# Nanobody side chains at the RecR interface

The target is the Toprim domain of recombination protein RecR from *Paraburkholderia phytofirmans*.

Target sequence: TLLCVVETPADQIMLEQTMTYRGLYFVLMGRLSPLDGIGPKEIHFDRLVRRASDGVIKEVVLATNFTNEGEATAHYLGQTLKARGLAVTRLARGVP

Starting nanobody, numbered sequentially: EVQLVESGGGVVQPGGSLRLSCAASGFTSDADLMYWYRQAAGIERELIASIFADGSAYYVDSVKGRFTISRDNSENTMYLQMNSLRAEDTGLYYCAKLVILGLDDGIPTSGSYYWGQGTLVTVSS

Predicted complex (target, then binder):
Amino acid sequence: TLLCVVETPADQIMLEQTMTYRGLYFVLMGRLSPLDGIGPKEIHFDRLVRRASDGVIKEVVLATNFTNEGEATAHYLGQTLKARGLAVTRLARGVP
Amino acid sequence: EVQLVESGGGVVQPGGSLRLSCAASGFTSDADLMYWYRQAAGIERELIASIFADGSAYYVDSVKGRFTISRDNSENTMYLQMNSLRAEDTGLYYCAKLVILGLDDGIPTSGSYYWGQGTLVTVSS
């Protein structure tokens, strides 16, 4: 089972319209930001990791935006998820 | 005592190069995400690049191909090599670091950001 991580509900809608994926989504509603003081607590990093670690999900697809902050957030999440034994894939697409 | 100290700023002509350094001291965590920001007069501070401990780096479009971020983990130092400098690159350059403060079952639950005081880069003819 696959979990797709996006930054916003609009990103989820776009992916549902352009892809044949019919699985689960997790919406971050934020990104890591030194300027705004948004860290792991503020984006509920623990909720994402625990959701992915339910024993059912085997792969996580990181579909955050191709912005500097989005890439940095995805990289950090990916490292943490891989350390917990999950397969992690970065979705190669941009949102203008 | 936790400290980030930037250095390497100065005055340079358009087309020139500078190398900035950010020395991190007093950190005992293995937080692996560091950033460069810059701030021009009258403008919000903006993210320009970030780098992980493994060397993976990310850039904003305005600096891609001109700036290179790097780090030396044995020295706890991050660098920004700035080439082909332009007048619009003038500003105060800051480094920032995410430090993980809390873990639950290996999962980061909280963190704090630390900032340096900045180093001034002036690009003028």

Every structure and effect on binding described here comes from calculation rather than experiment.

## CDR2 and CDR3

Problem: Binder Phe52 rests on target Ala72, His75 and Tyr76, and binder Ile107 on target Asp46, Val49 and Arg84. What does F52Y+I107D do?

Solution: Predicted binding is greatly reduced, and no reliable pose emerges. Placing a carboxylate beside target Asp46 may be costly, but neither swap is tested alone.

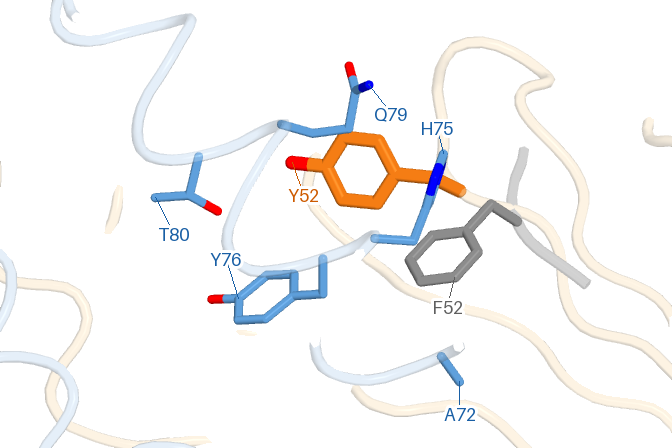
F52Y near target Ala72, His75 and Tyr76, with the old side chain gray, the new one orange and target residues blue. The close-ups each come from a single predicted structure, whose polar contacts are dashed; some don't hold up in repeat predictions, and the text doesn't count them.

Problem: Binder Tyr58 lies against target Glu71, Ala72 and His75, hydrogen-bonding to His75 and, through its backbone, Asn68. Binder Asp104 has no steady partner. How does Y58N+D104E fare?

Solution: Predicted binding is essentially unchanged, and the parent sequence stays. Asn58 touches only target Glu71, and Glu104 remains free. New hydrogen bonds elsewhere may offset the losses, which include a salt bridge to target Arg84.

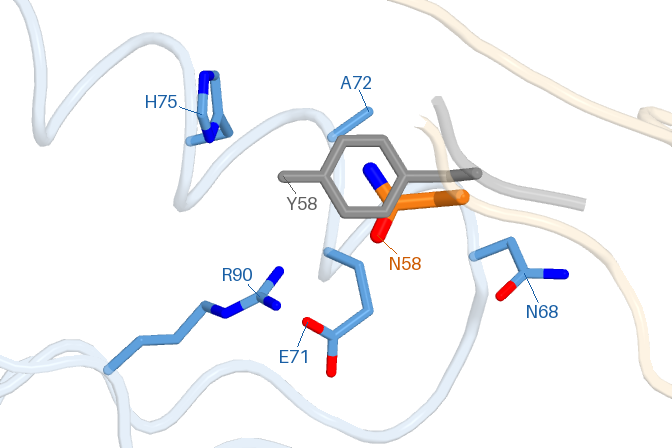
Y58N beside target Asn68, Glu71 and His75.

Problem: Binder Ala96 grazes target Pro34. What follows from A96W?

Solution: The calculation strongly disfavors it and finds no dependable pose. Tryptophan is probably too bulky here.

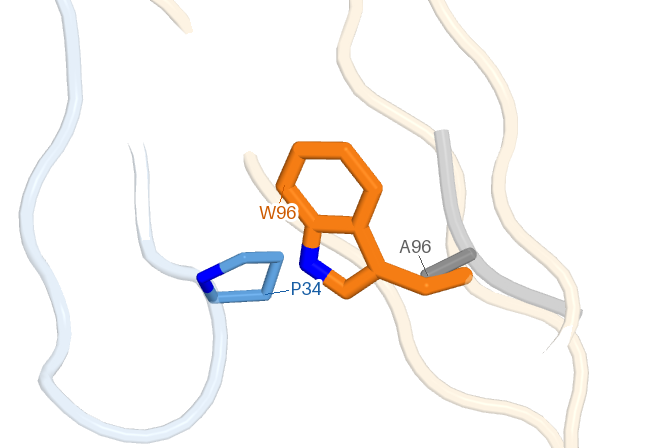
A96W beside target Pro34.

Problem: Binder Phe52 covers target Ala72, His75 and Tyr76, Ser56 skims target His75, and Ile107 meets target Asp46, Val49 and Arg84. What about F52A+S56E+I107L?

Solution: This variant is predicted to be harmful. Glu56 hydrogen-bonds to target His75 and Leu107 keeps the old partners, but Ala52 retains only His75, and the salt bridge to target Arg84 disappears. Lost packing at 52 is one plausible cause.

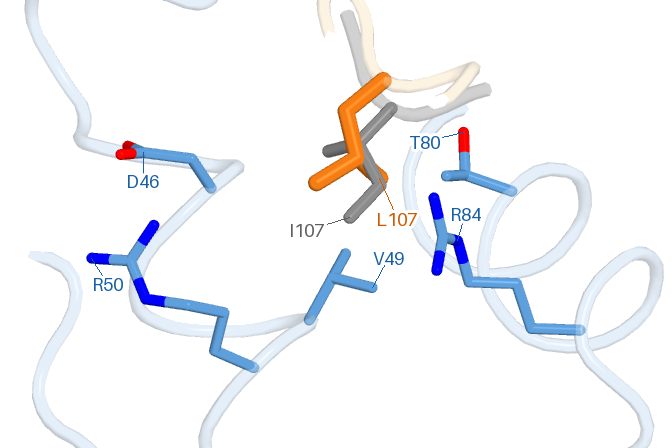
I107L among target Asp46, Val49 and Arg84.

## Around target His75 and Tyr76

Problem: Binder Tyr58 spans target Asn68, Glu71, Ala72 and His75. What does Y58T do?

Solution: Predicted binding is improved, and this variant becomes the parent sequence. Thr58 touches only target His75, but binder Ser56 gains hydrogen bonds to target His75 and Gln79, and binder Tyr37 to target Glu69. A compact, branched residue may let the surrounding surface settle better.

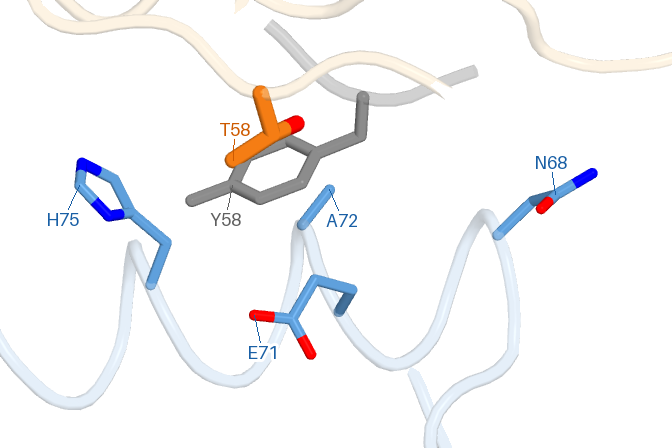
Y58T with target Asn68, Glu71, Ala72 and His75.

Problem: Binder Ser50 just reaches target Ala72. How does S50D compare?

Solution: The swap is predicted to be harmless, but is not kept. Asp50 contacts target Ala72 and hydrogen-bonds to His75. Binder Phe52 loses both those partners and Asp54 its bond to target Gln79, perhaps cancelling the gain.

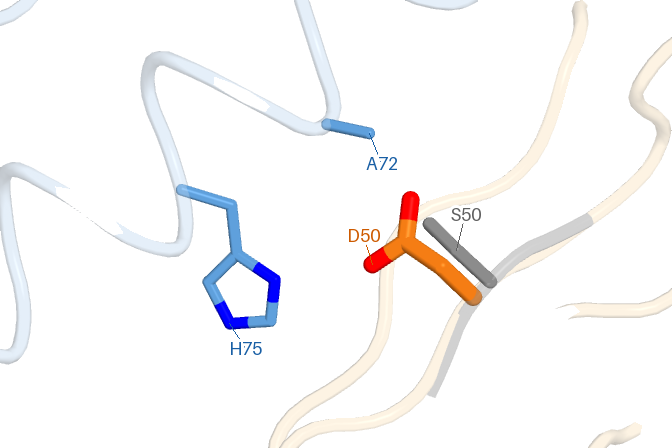
S50D near target Ala72 and His75.

Problem: Binder Thr58 leans on target His75. What happens with T58N?

Solution: The calculation disfavors it. Asn58 only brushes target Asn68 and Glu71, and binder Tyr37 loses target Leu35 and Glu69. Threonine's advantage therefore seems to involve shape as well as small size.

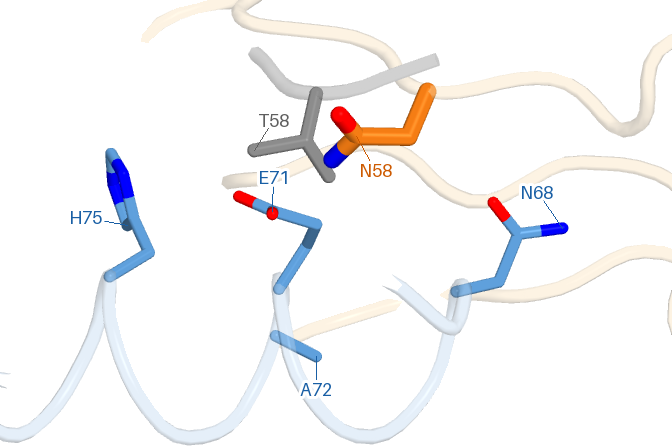
T58N near target Asn68, Glu71 and His75.

Problem: Binder Phe52 now contacts target Ala72, His75, Tyr76 and Gln79, while Ile100 grazes target Pro40 and Tyr76. Binder Thr109 touches target Asp46 and shares a backbone hydrogen bond with Lys41. What does F52L+I100M+T109D do?

Solution: The combination is predicted to be helpful and is carried forward. Leu52 keeps all the old partners except Ala72, Met100 settles against target Pro40 and Tyr76, and Asp109 makes only glancing contacts. Better nonpolar fit around Tyr76 may contribute, though no swap is isolated.

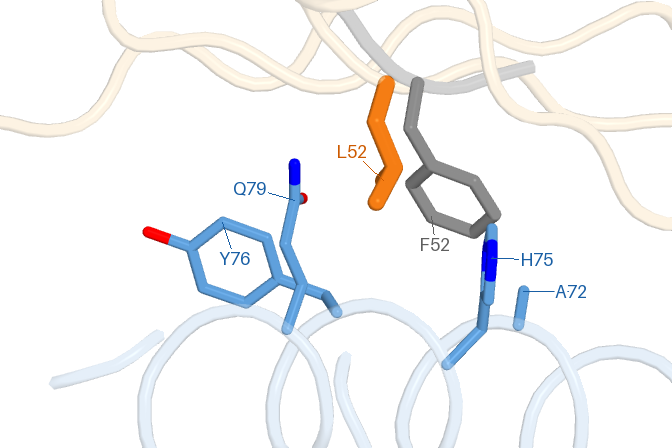
F52L facing target Ala72, His75, Tyr76 and Gln79.

Problem: Binder Leu33 and Met100 both touch target Tyr76, and Met100 also meets target Pro40. How does L33I+M100L fare?

Solution: Favored by the calculation, it becomes the parent sequence. Both new residues contact Tyr76, although the Pro40 contact goes. Backbone hydrogen bonds form from binder Leu47 to target Asn68 and binder Asp109 to target Lys41, suggesting that the pair subtly reseats the nanobody.

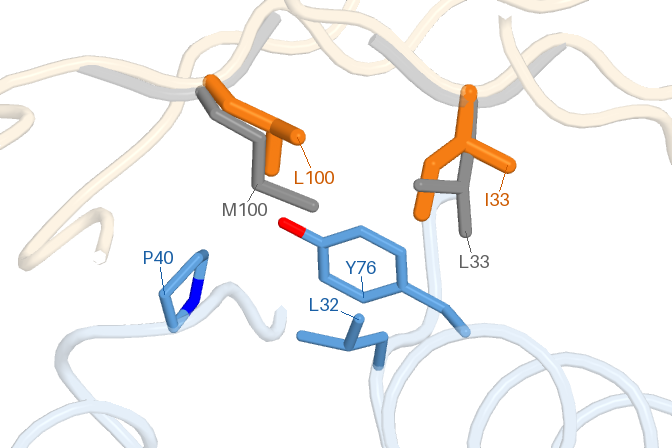
L33I+M100L near target Leu32, Pro40 and Tyr76.

## The loops across the target's helices

Problem: Binder Leu52 contacts target His75, Tyr76 and Gln79, Pro108 sits on target Pro40 and Phe45, and Asp109 pairs backbones with target Lys41. What comes of L52Q+P108V+D109H?

Solution: Predicted binding is reduced. Gln52 loses His75, Val108 keeps both partners, and His109 trades Lys41 for a hydrogen bond to target Asp46. Added polarity at 52 or a looser loop without proline could be responsible.

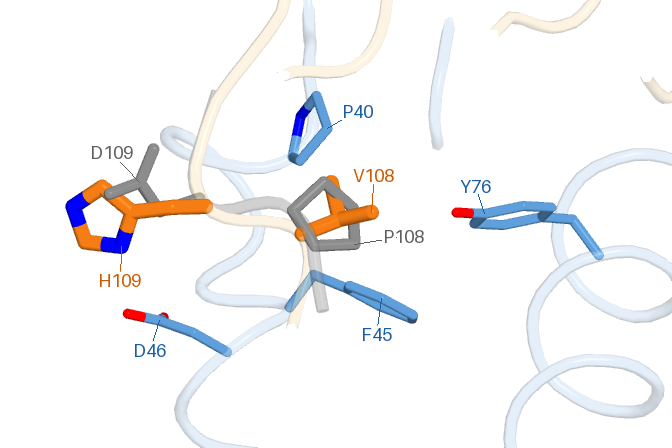
P108V+D109H near target Pro40, Phe45 and Asp46.

Problem: Binder Ile33 touches target Tyr76, Thr58 touches target His75, and Asp104 now forms a salt bridge with target Arg50. What about I33V+T58Q+D104W?

Solution: The variant is predicted to be very harmful. Tryptophan cannot make that salt bridge, but without a trustworthy pose, contacts cannot establish the cause.

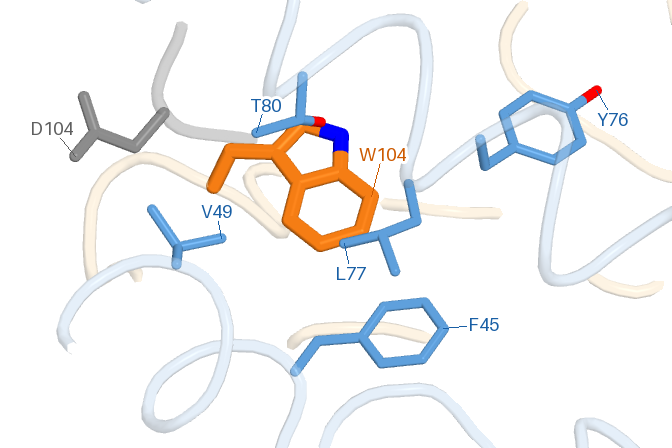
D104W near target Phe45, Val49 and Tyr76, with the old binder laid onto the new pose.

Problem: Binder Leu52 lies across target His75, Tyr76 and Gln79. What does L52A do?

Solution: Predicted binding is sharply reduced. Ala52 scarcely reaches His75 and Gln79 and loses Tyr76, while binder Thr58 also leaves His75. A methyl group is apparently too small to support this patch.

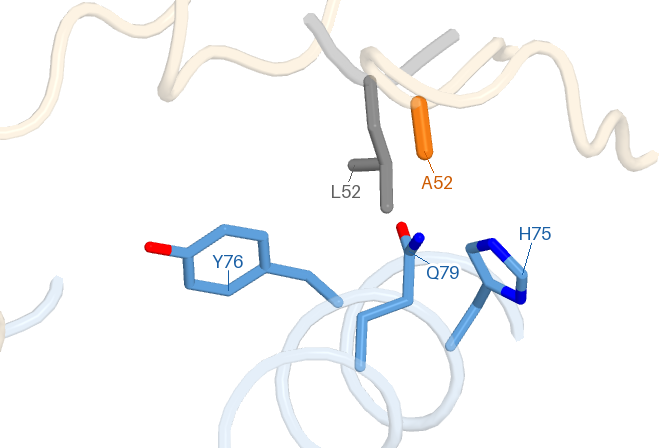
L52A facing target His75, Tyr76 and Gln79.

Problem: Binder Ala57 skims target His75, Leu100 rests on target Tyr76, and Asp105 holds target Arg84 by a salt bridge and backbone hydrogen bond. How does A57Y+L100V+D105Y compare?

Solution: It is disfavored by the calculation. Tyr57 remains peripheral, Val100 hardly reaches Tyr76, and Tyr105 lies against target Arg50 instead of Arg84. Both the lost charge pair and thinner packing may matter.

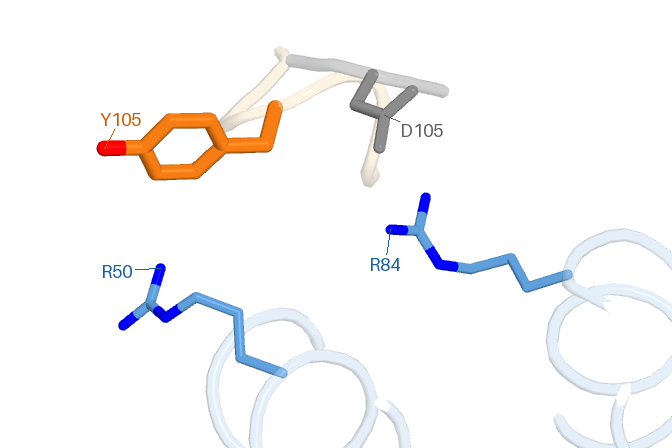
D105Y near target Arg50 and Arg84.

## The target's Pro34 loop and Tyr76 patch

Problem: Binder Tyr35 contacts target Pro34, and Ser110 brushes target Pro40 and Lys41. Binder Tyr113 nestles against target Ser33, Pro34 and Gly37 through Gly39, hydrogen-bonding to the Ile38 and Gly39 backbone. What does Y35I+S110D+Y113I do?

Solution: The calculation heavily disfavors it, leaving the pose uncertain. Isoleucine offers neither a ring to stack on proline nor a hydroxyl for hydrogen bonding, a possible explanation, though Asp110 could also contribute.

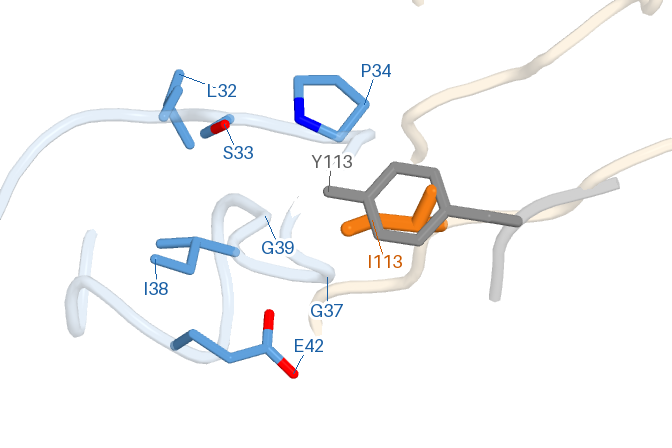
Y113I beside target Ser33, Pro34, Ile38 and Gly39.

Problem: Binder Ile33 meets target Tyr76, and Ser56 hydrogen-bonds to target His75 and Gln79. What follows from I33L+S56Q?

Solution: The pair is predicted to be harmful. Leu33 still touches Tyr76, but Gln56 makes neither hydrogen bond, and the backbone link to target Lys41 goes. Glutamine may be too long, although the reversal at 33 could share the cost.

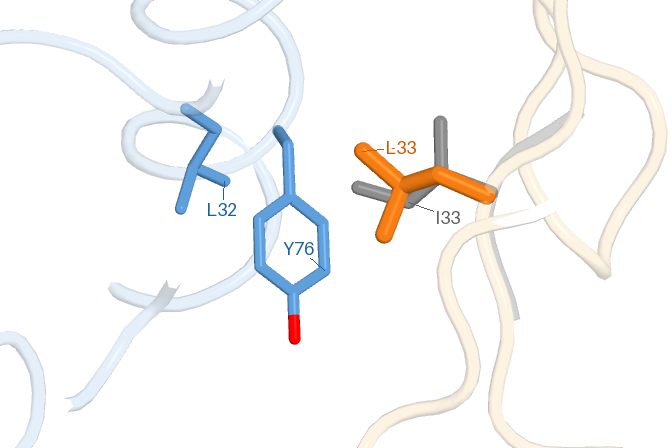
I33L near target Leu32 and Tyr76.

Problem: Binder Ala96 lightly touches target Pro34. How does A96L fare?

Solution: Predicted binding is about unchanged, so the parent sequence stays. Leu96 makes fuller contact with Pro34, but hydrogen bonds elsewhere to target Asn68 and Gln79 are lost. The site seems to accommodate leucine, unlike tryptophan earlier, without net benefit.

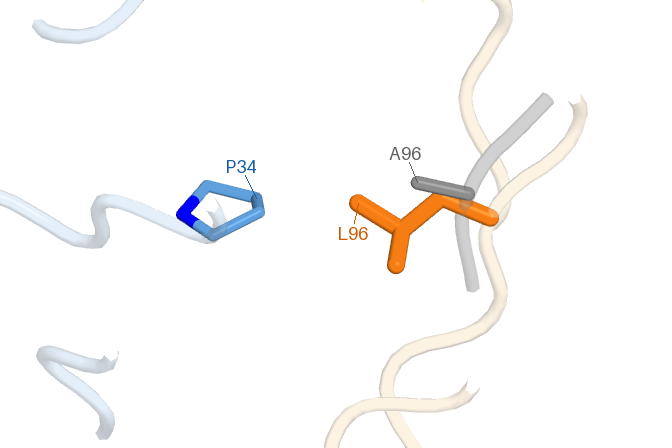
A96L beside target Pro34.

## The whole interface

The best design carries L33I+F52L+Y58T+I100L+T109D. Its predicted binding is greatly improved over the start, and its interface is modelled with moderate confidence.

Final sequence: EVQLVESGGGVVQPGGSLRLSCAASGFTSDADIMYWYRQAAGIERELIASILADGSATYVDSVKGRFTISRDNSENTMYLQMNSLRAEDTGLYYCAKLVLLGLDDGIPDSGSYYWGQGTLVTVSS

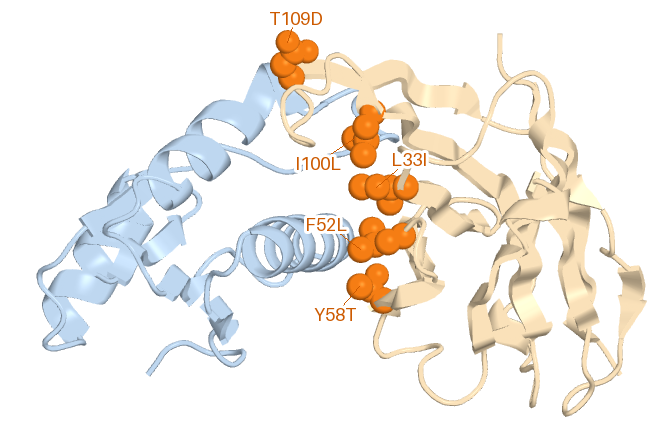
The final complex, with the target pale blue, the binder pale orange and side chains that differ from the start as orange spheres.

Around target His75, Tyr76 and Gln79, the predictions favor medium-sized aliphatic side chains, namely binder Ile33, Leu52 and Leu100. Beside them, they favor compact Thr58 and short hydrogen-bonding residues at 54 and 56.

The favored design also pairs binder Asp104 and Asp105 with target Arg50 and Arg84, and sets nonpolar Ile107 and Pro108 against target Phe45. Binder aromatics Tyr35, Tyr37, Tyr113 and Trp115 surround target Pro34. Support for these positions comes only from modelled contacts and combined swaps.

In the binder, the predictions argue directly against alanine at 52, asparagine in place of Thr58 and tryptophan at 96. More tentatively, they discourage a negative charge at 107, removing the acids at 104 or 105, and replacing Ser56 or the tyrosines at 35 and 113.